Scientist: The target is a DUF45 domain-containing protein: MNSQITSREKSYNNHKDLVEKILAEYMPQLGINSEVKVKLRNYKTRSAFCNLKTNTIYLNTVLLDLGEEVARYLLLHELIHIKQGKRYHNDEFYKLLYKFIPPEKVKIFQEQIIGELYNIISNAKQKHLANQEI

The starting nanobody, numbered sequentially along its chain, is: QVQLVESGGGLVQAGGSLRLSCAASGIISNLNYEGWYRQAPGKERELVAGIFLKNGSPYYADSVKGRFTISRDNAKNTVYLQMNSLKPEDTAVYYCAASNRKSPVKFYWGQGTQVTVSS

Predicted complex (target, then binder):
């Protein structure tokens, strides 16, 4: 019981520390001099996204539990959008992304993210159907 | 707000050592991270090493692991980069950077110090 509570508090602090580490790694190398906000939220169908007017990255907290490499991909992806000021993906977007994360690893991370989001949606549907039968 | 002043750069032969210093001043109570970055001519600025002030945890770029050590003197608000086994590929302008913990995250930069490693 006590280790479970400690693990949840440690996991939250680890998420904040992980985000700070990744921002320190990528923001200077991308030349991002503007202020950036990162907000951790629980989502069912979204991985990460940004608001370019406020330079805010919204990050699905559940996906951070997939590990540091997935978290690095998610934040880097959104930071490149902030750098470019564009939400769409052009050749320069992929050139910058692949500079830091090889394409074969990006594919693996994308598959992991899709799989986790599918599990979240499937579990919610199963719970909803069970409540309707009761 | 935050001023960062680098020192300790210079000319050294391959295999030699240098120690860089970065003194922080101004409104520094909210700083959470300090790090070293470098930029060689014609190349992009890259991470060398960083240290988080919360717990003193260092991290390093793969290219410098085992050769460089980052440390901090909290009393002097100074971060150090001990560079050993220097290679010509380490030649660059080295920049100190710091960032705050509170959202939004912003980086402050020093003016840089030249490190030149001759073969």
């Amino acid at each position: 019981m006590n280790s479970q509570i400690t693990s949840r508090e440690k996991s939250y602090n680890n998420h904040k520390d992980l985000v700070e580490k990744i921002l320190a790694e990528y923001m200077p190398q991308l030349g991002i001099n503007s202020e950036v906000k990162v907000k951790l939220r629980n989502y069912k169908t979204r991985s990460a996204f940004c608001n370019l007017k406020t330079n805010t990255i919204y990050l699905n907290t559940v996906l951070l539990d997939l590990g540091e490499e997935v978290a690095r991909y998610l934040l880097l992806h959104e930071l490149i959008h902030i750098k470019q000021g564009k939400r769409y993906h052009n050749d320069e977007f992929y050139k910058l992304l692949y500079k830091f994360i090889p394409p074969e690893k990006v594919k693996i991370f994308q598959e992991q993210i899709i799989g986790e989001l599918y599990n979240i949606i499937s579990n919610a549907k199963q719970k909803h159907l069970a409540n309707q039968e009761i | 707000q935050v001023q960062l002043v680098e020192s300790g750069g210079g000319l050294v032969q391959a295999g030699g050592s240098l120690r860089l210093s970065c003194a922080a001043s101004g409104i520094i109570s909210n700083l959470n991270y300090e790090g070293w970055y470098r930029q060689a001519p014609g190349k992009e600025r890259e991470l060398v090493a960083g240290i988080f002030l919360k717990n003193g945890s260092p991290y390093y770029a793969d290219s410098v692991k085992g050769r460089f050590t980052i440390s901090r003197d909290n009393a002097k608000n100074t971060v150090y980069l001990q560079m050993n086994s220097l290679k010509p590929e380490d030649t660059a302008v080295y920049y100190c950077a710091a960032s705050n913990r509170k959202s939004p995250v912003k980086f402050y930069w020093g003016q840089g110090t030249q490190v030149t490693v001759s073969s």

Colleague: Every structure and effect on binding here is computed rather than measured, reflecting how a prediction judges the interface.

Scientist: What does the first trial, p.Ser103Leu+p.Val105Thr+p.Phe107Leu in the binder's CDR3, do?

Colleague: The old residues have no assignable contacts, since the starting binder cannot be placed reliably. The trial is computed to be unfavorable. The edited binder has no reliable placement either, so contacts cannot explain the result, and the start remains the parent sequence.

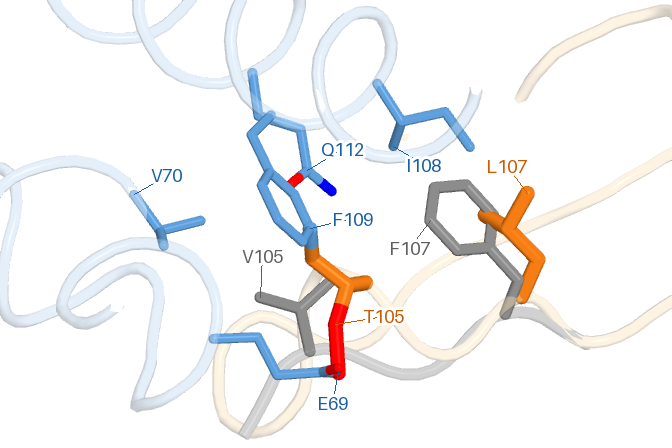
Close-up of p.Val105Thr+p.Phe107Leu with the old binder laid onto the new pose, showing old side chains in gray, new ones in orange and target Glu69, Val70, Ile108, Phe109 and Gln112 in blue. Dashes in these pictures mark polar contacts in a single prediction; a bond that most other predictions lack is treated as absent in the text.

Scientist: From that unplaced start, what about p.Ser57Lys+p.Ser103Trp+p.Pro104Arg, spanning CDR2 and CDR3?

Colleague: This is computed to be favorable and becomes the parent sequence. The binder now docks, with Trp103 against target Lys16, Val19, Val38 and Leu40, and its backbone hydrogen-bonded to that of Val38. Binder Arg104 forms a salt bridge with target Glu35, though it also lies against the like-charged Lys37. Binder Lys57 finds no lasting partner. The large indole plausibly anchors the loop between a target helix and strand, but no edit is isolated here.

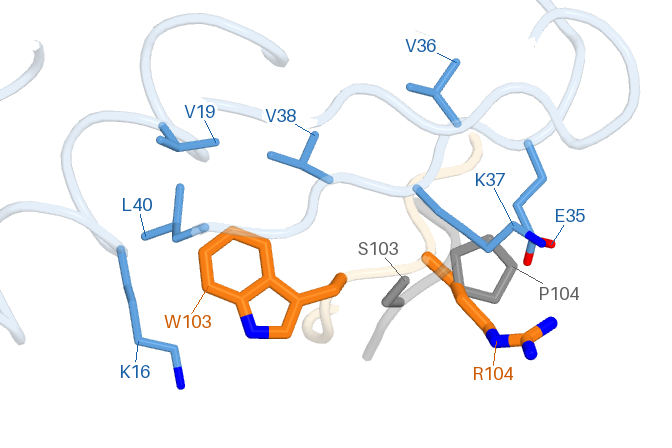
Close-up of p.Ser103Trp+p.Pro104Arg with target Lys16, Val19, Glu35, Lys37, Val38 and Leu40.

Scientist: Binder Lys102 in CDR3 only grazes target Glu20. How does p.Lys102Arg fare?

Colleague: It is computed to be about neutral, so lysine stays. The arginine holds no consistent contact, which suggests that this version of the loop cannot exploit its broader charged group.

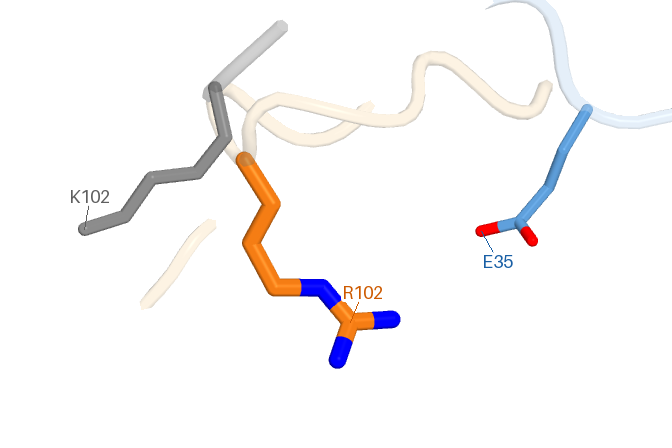
Close-up of p.Lys102Arg with target Glu35.

Scientist: In CDR1, Tyr33 rests on target Ala24. What happens with p.Tyr33Leu?

Colleague: Little change is computed, and the parent sequence stands. Leu33 lies against target Glu20, while binder Phe52 shifts from target Glu20 to Asp17. The binder seems to trade one set of helix contacts for a comparable one.

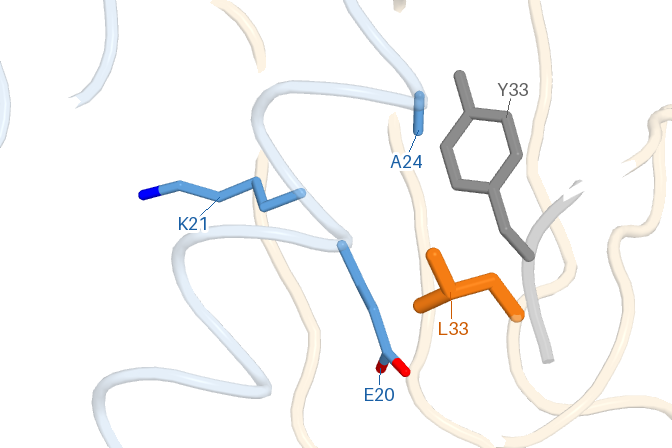
Close-up of p.Tyr33Leu with target Glu20, Lys21 and Ala24.

Scientist: And p.Arg101Lys+p.Arg104Pro+p.Phe107Ile, all in CDR3?

Colleague: Beforehand, binder Arg101 brushes target Asp17 and Glu20, Arg104 pairs with target Glu35 beside Lys37, and Phe107 covers target Leu23, Ala24, Met27 and Pro28. The combination is computed to be strongly unfavorable and is dropped. No dependable docking remains. Losing a salt bridge and an aromatic cover over a nonpolar patch could explain that, though the edits' shares cannot be separated.

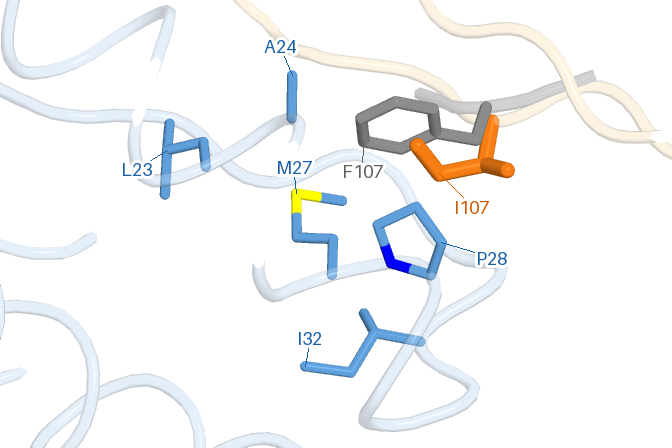
Close-up of p.Phe107Ile with target Leu23, Ala24, Met27, Pro28 and Ile32.

Scientist: Asn100 in CDR3 has no regular partner on the target. What comes of p.Asn100Leu?

Colleague: That edit is computed to be favorable and is carried forward. Leu100 has no regular partner either, so the contacts do not explain the gain. An effect on the loop's shape is one possibility.

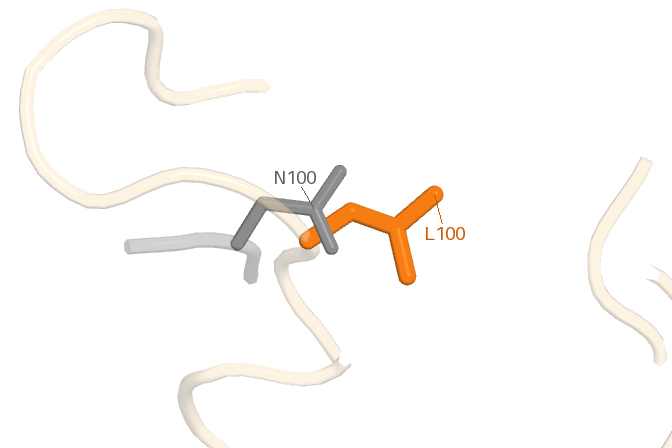
Close-up of p.Asn100Leu, with no target residue near enough to draw.

Scientist: What about p.Lys54Gly in CDR2, where the lysine just reaches target Asp17?

Colleague: It is computed to be unfavorable, so Lys54 is retained. Glycine loses even that light touch. The lysine may offer a loose attraction to the acidic helix face, or glycine may make the loop too flexible.

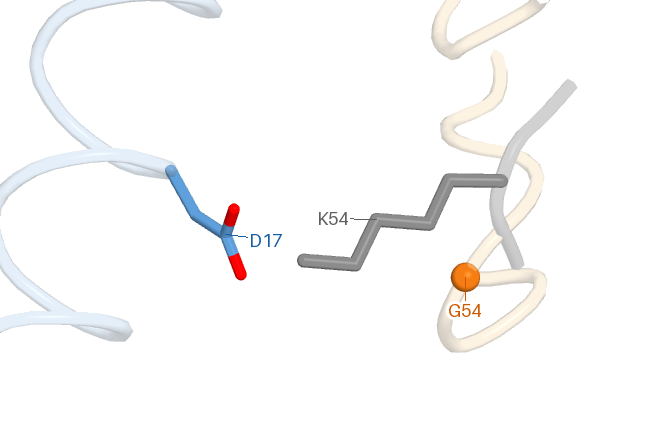
Close-up of p.Lys54Gly with target Asp17.

Scientist: Binder Phe107 now sits on target Ala24, Met27 and Pro28. What does p.Phe107Asn do?

Colleague: This single edit is computed to be strongly unfavorable, and phenylalanine stays. With asparagine, the binder can no longer be placed with confidence. A small polar amide is probably a poor substitute for a ring that buries this nonpolar surface.

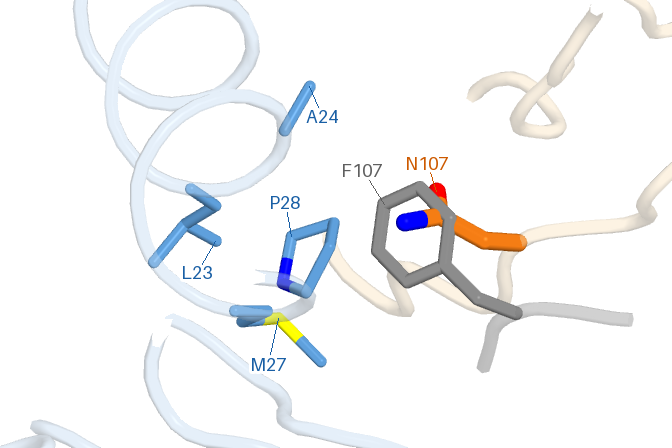
Close-up of p.Phe107Asn with target Leu23, Ala24, Met27 and Pro28.

Scientist: Ser99 in CDR3 makes no sustained target contact. How does p.Ser99Thr turn out?

Colleague: Computed to be favorable, it joins the parent sequence. Thr99 also lacks a sustained contact, so the interface gives no direct explanation. Its branched side chain might steady the base of the loop.

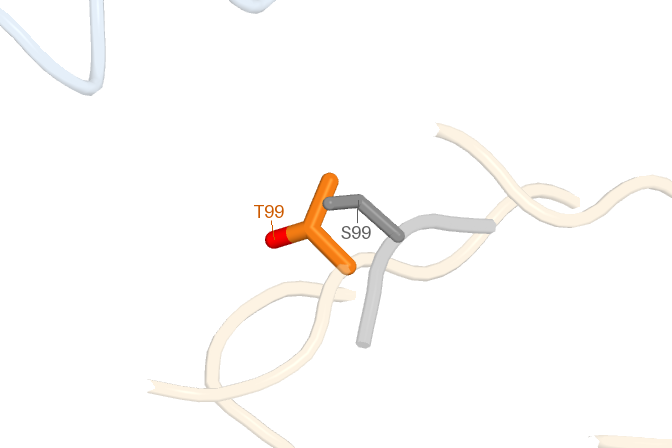
Close-up of p.Ser99Thr, with no target residue near enough to draw.

Scientist: Binder Arg104 lies along target Glu35 and Lys37, at this stage without a salt bridge. What about p.Arg104Pro alone?

Colleague: The edit is computed to be unfavorable and is left behind. Proline touches the same two residues. Elsewhere, binder Arg45 meets target Pro28, and binder Leu47 and Trp103 gain hydrogen bonds to target Gln29 and Glu20, respectively, but binder Val105 loses target Met27. Proline's rigid backbone or lack of positive charge may outweigh the added contacts.

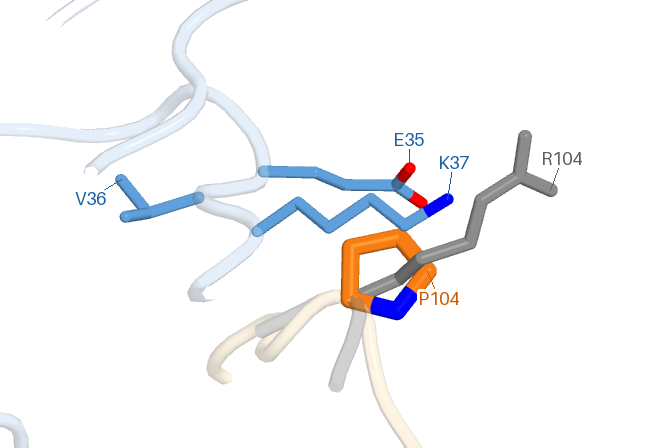
Close-up of p.Arg104Pro with target Glu35, Val36 and Lys37.

Scientist: How does p.Trp103Tyr+p.Val105Lys in CDR3 compare?

Colleague: In the parent sequence, Trp103 nestles among target Tyr12, Lys16, Val19, Val38 and Leu40, and Val105 meets target Leu23 and Met27. Their backbones hydrogen-bond to those of target Val38 and Val36, respectively. The pair is computed to be strongly unfavorable and is not kept.

Tyr103 retains only target Lys16 and loses its backbone bond. Lys105 keeps the valine's contacts and adds a salt bridge to target Glu20, while binder Arg104 regains one to target Glu35. Those charge pairs apparently cannot repay the lost tryptophan packing, although placing lysine beside nonpolar residues may also cost something.

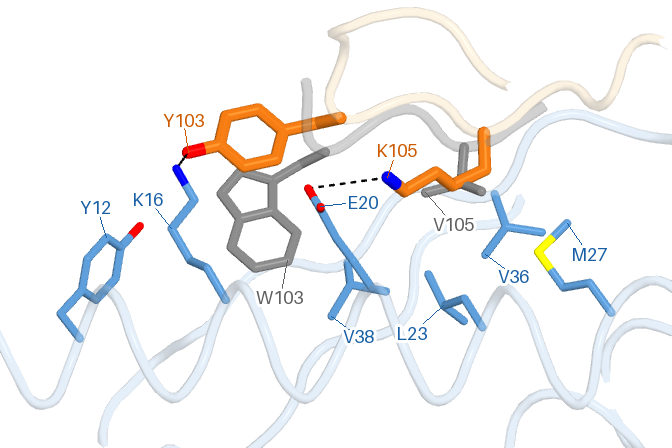
Close-up of p.Trp103Tyr+p.Val105Lys with target Tyr12, Lys16, Glu20, Leu23, Met27, Val36 and Val38.

Scientist: Binder Arg101 now has no stable contact, and Lys102 skims target Glu20. What follows from p.Arg101Ser+p.Lys102Arg?

Colleague: Together they are computed to be favorable, giving a new parent sequence. Ser101 has no stable contact, but Arg102 presses against target Lys16 and Glu20 and forms salt bridges with Asp17 and Glu20. Arginine's broad guanidinium group suits two acids about a helical turn apart. Since p.Lys102Arg alone is neutral in the earlier trial, context seems to matter. Removing the neighboring arginine may help, as may the intervening edits at binder positions 99 and 100.

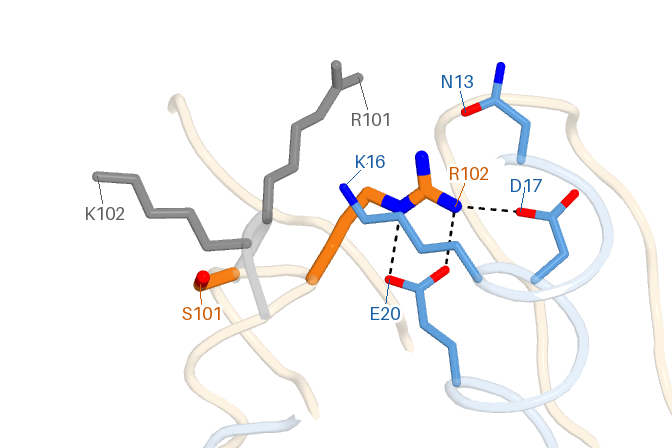
Close-up of p.Arg101Ser+p.Lys102Arg with target Asn13, Lys16, Asp17 and Glu20.

Scientist: What about p.Tyr33Val+p.Phe52Asn+p.Arg102Leu, with an edit in each CDR?

Colleague: Binder Tyr33 contacts target Ala24, Phe52 lies over target Glu20 and Lys21, and Arg102 holds the salt bridges just described. This trial is computed to be strongly unfavorable and is discarded. The binder's position becomes uncertain. Leucine cannot pair with the acids, which makes it a plausible cause, but shrinking both aromatic residues may contribute.

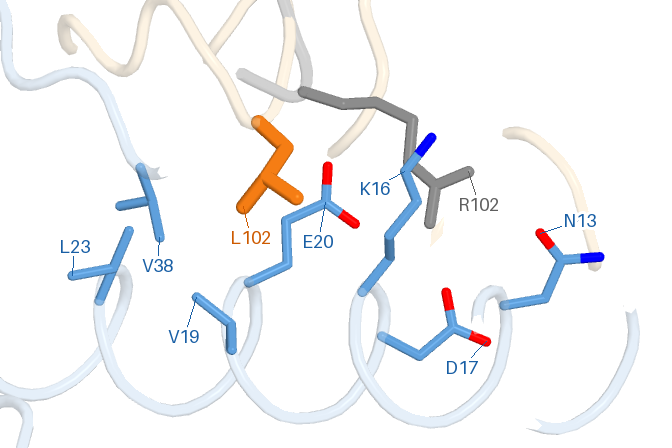
Close-up of p.Arg102Leu with target Asn13, Lys16, Asp17, Val19, Glu20, Leu23 and Val38.

Scientist: In CDR2, Phe52 still covers target Glu20 and Lys21, and Pro58 has no persistent contact. What does p.Phe52Asn+p.Pro58Thr give?

Colleague: The result is computed to be roughly neutral, leaving the parent sequence in place. Binder Asn52 and Tyr59 both touch and hydrogen-bond to target Glu20. Binder Tyr33 gains packing there as Arg102 loses it, and Thr58 remains unengaged. Polar contacts may compensate for the missing ring, suggesting that p.Phe52Asn alone does not explain the previous trial.

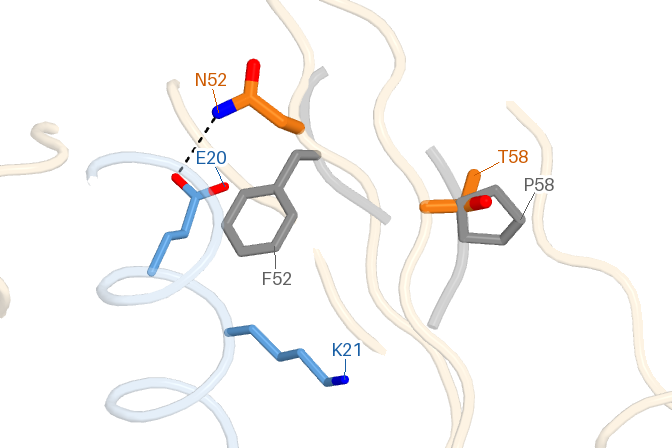
Close-up of p.Phe52Asn+p.Pro58Thr with target Glu20 and Lys21.

Scientist: And p.Leu53Ile+p.Pro58Thr, where neither CDR2 residue consistently meets the target?

Colleague: Essentially no change is computed, and the edits are not adopted. Neither new residue engages the target, which may be why they are tolerated. Binder Lys57 gains a salt bridge to target Asp17 without an evident net benefit.

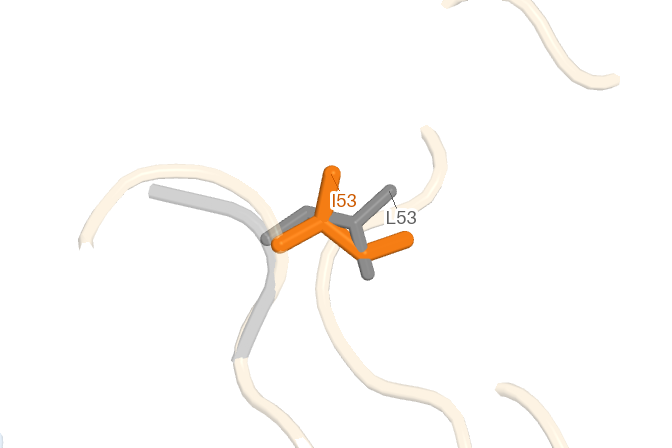
Close-up of p.Leu53Ile, with no target residue near enough to draw.

Scientist: Which design is best overall?

Colleague: It carries p.Ser57Lys+p.Ser99Thr+p.Asn100Leu+p.Arg101Ser+p.Lys102Arg+p.Ser103Trp+p.Pro104Arg and is computed to be far more favorable than the start, with a confidently predicted interface. Its sequence is: QVQLVESGGGLVQAGGSLRLSCAASGIISNLNYEGWYRQAPGKERELVAGIFLKNGKPYYADSVKGRFTISRDNAKNTVYLQMNSLKPEDTAVYYCAATLSRWRVKFYWGQGTQVTVSS

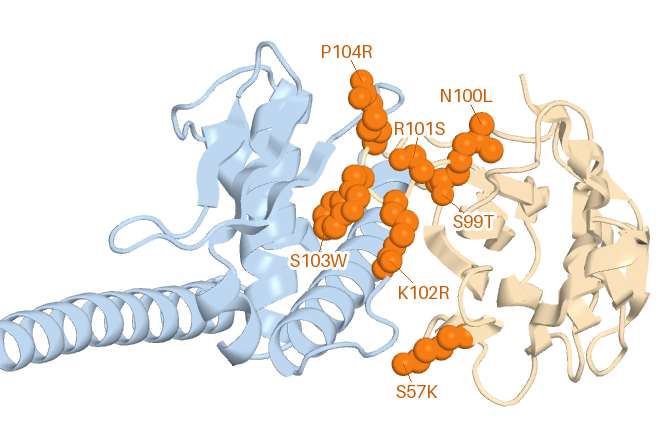
The whole final complex, with the target in pale blue, the binder in pale orange and side chains that differ from the start as orange spheres.

Scientist: So what does this target want from a binder?

Colleague: The predictions favor a CDR3 that spans the target's helix and neighboring strand. Binder Phe107 supplies an aromatic ring over target Ala24, Met27 and Pro28. The small, nonpolar Val105 meets target Leu23 and Met27 while bonding to the backbone of Val36. Bulky Trp103 appears preferred too, although it is never edited alone and in the final model touches only target Tyr12 and Lys16.

They also favor positive charge facing the target's acids: binder Arg102, accompanied by Ser101, at target Asp17 and Glu20, binder Arg104 at target Glu35, and lysine over glycine at binder position 54. Binder Thr99 and Leu100 are favored without direct contacts, while positions 33 and 52 tolerate some substitution. The unedited framework adds support, with Tyr37 and Trp109 on target Pro28 and Glu44 paired with target Lys99.

The predictions argue against a small polar residue at binder position 107, proline at 104, tyrosine at 103 combined with lysine at 105, and removing Arg102 together with the rings at 33 and 52. They favor preserving the nonpolar packing and backbone pairing, since an extra salt bridge does not by itself ensure better predicted binding.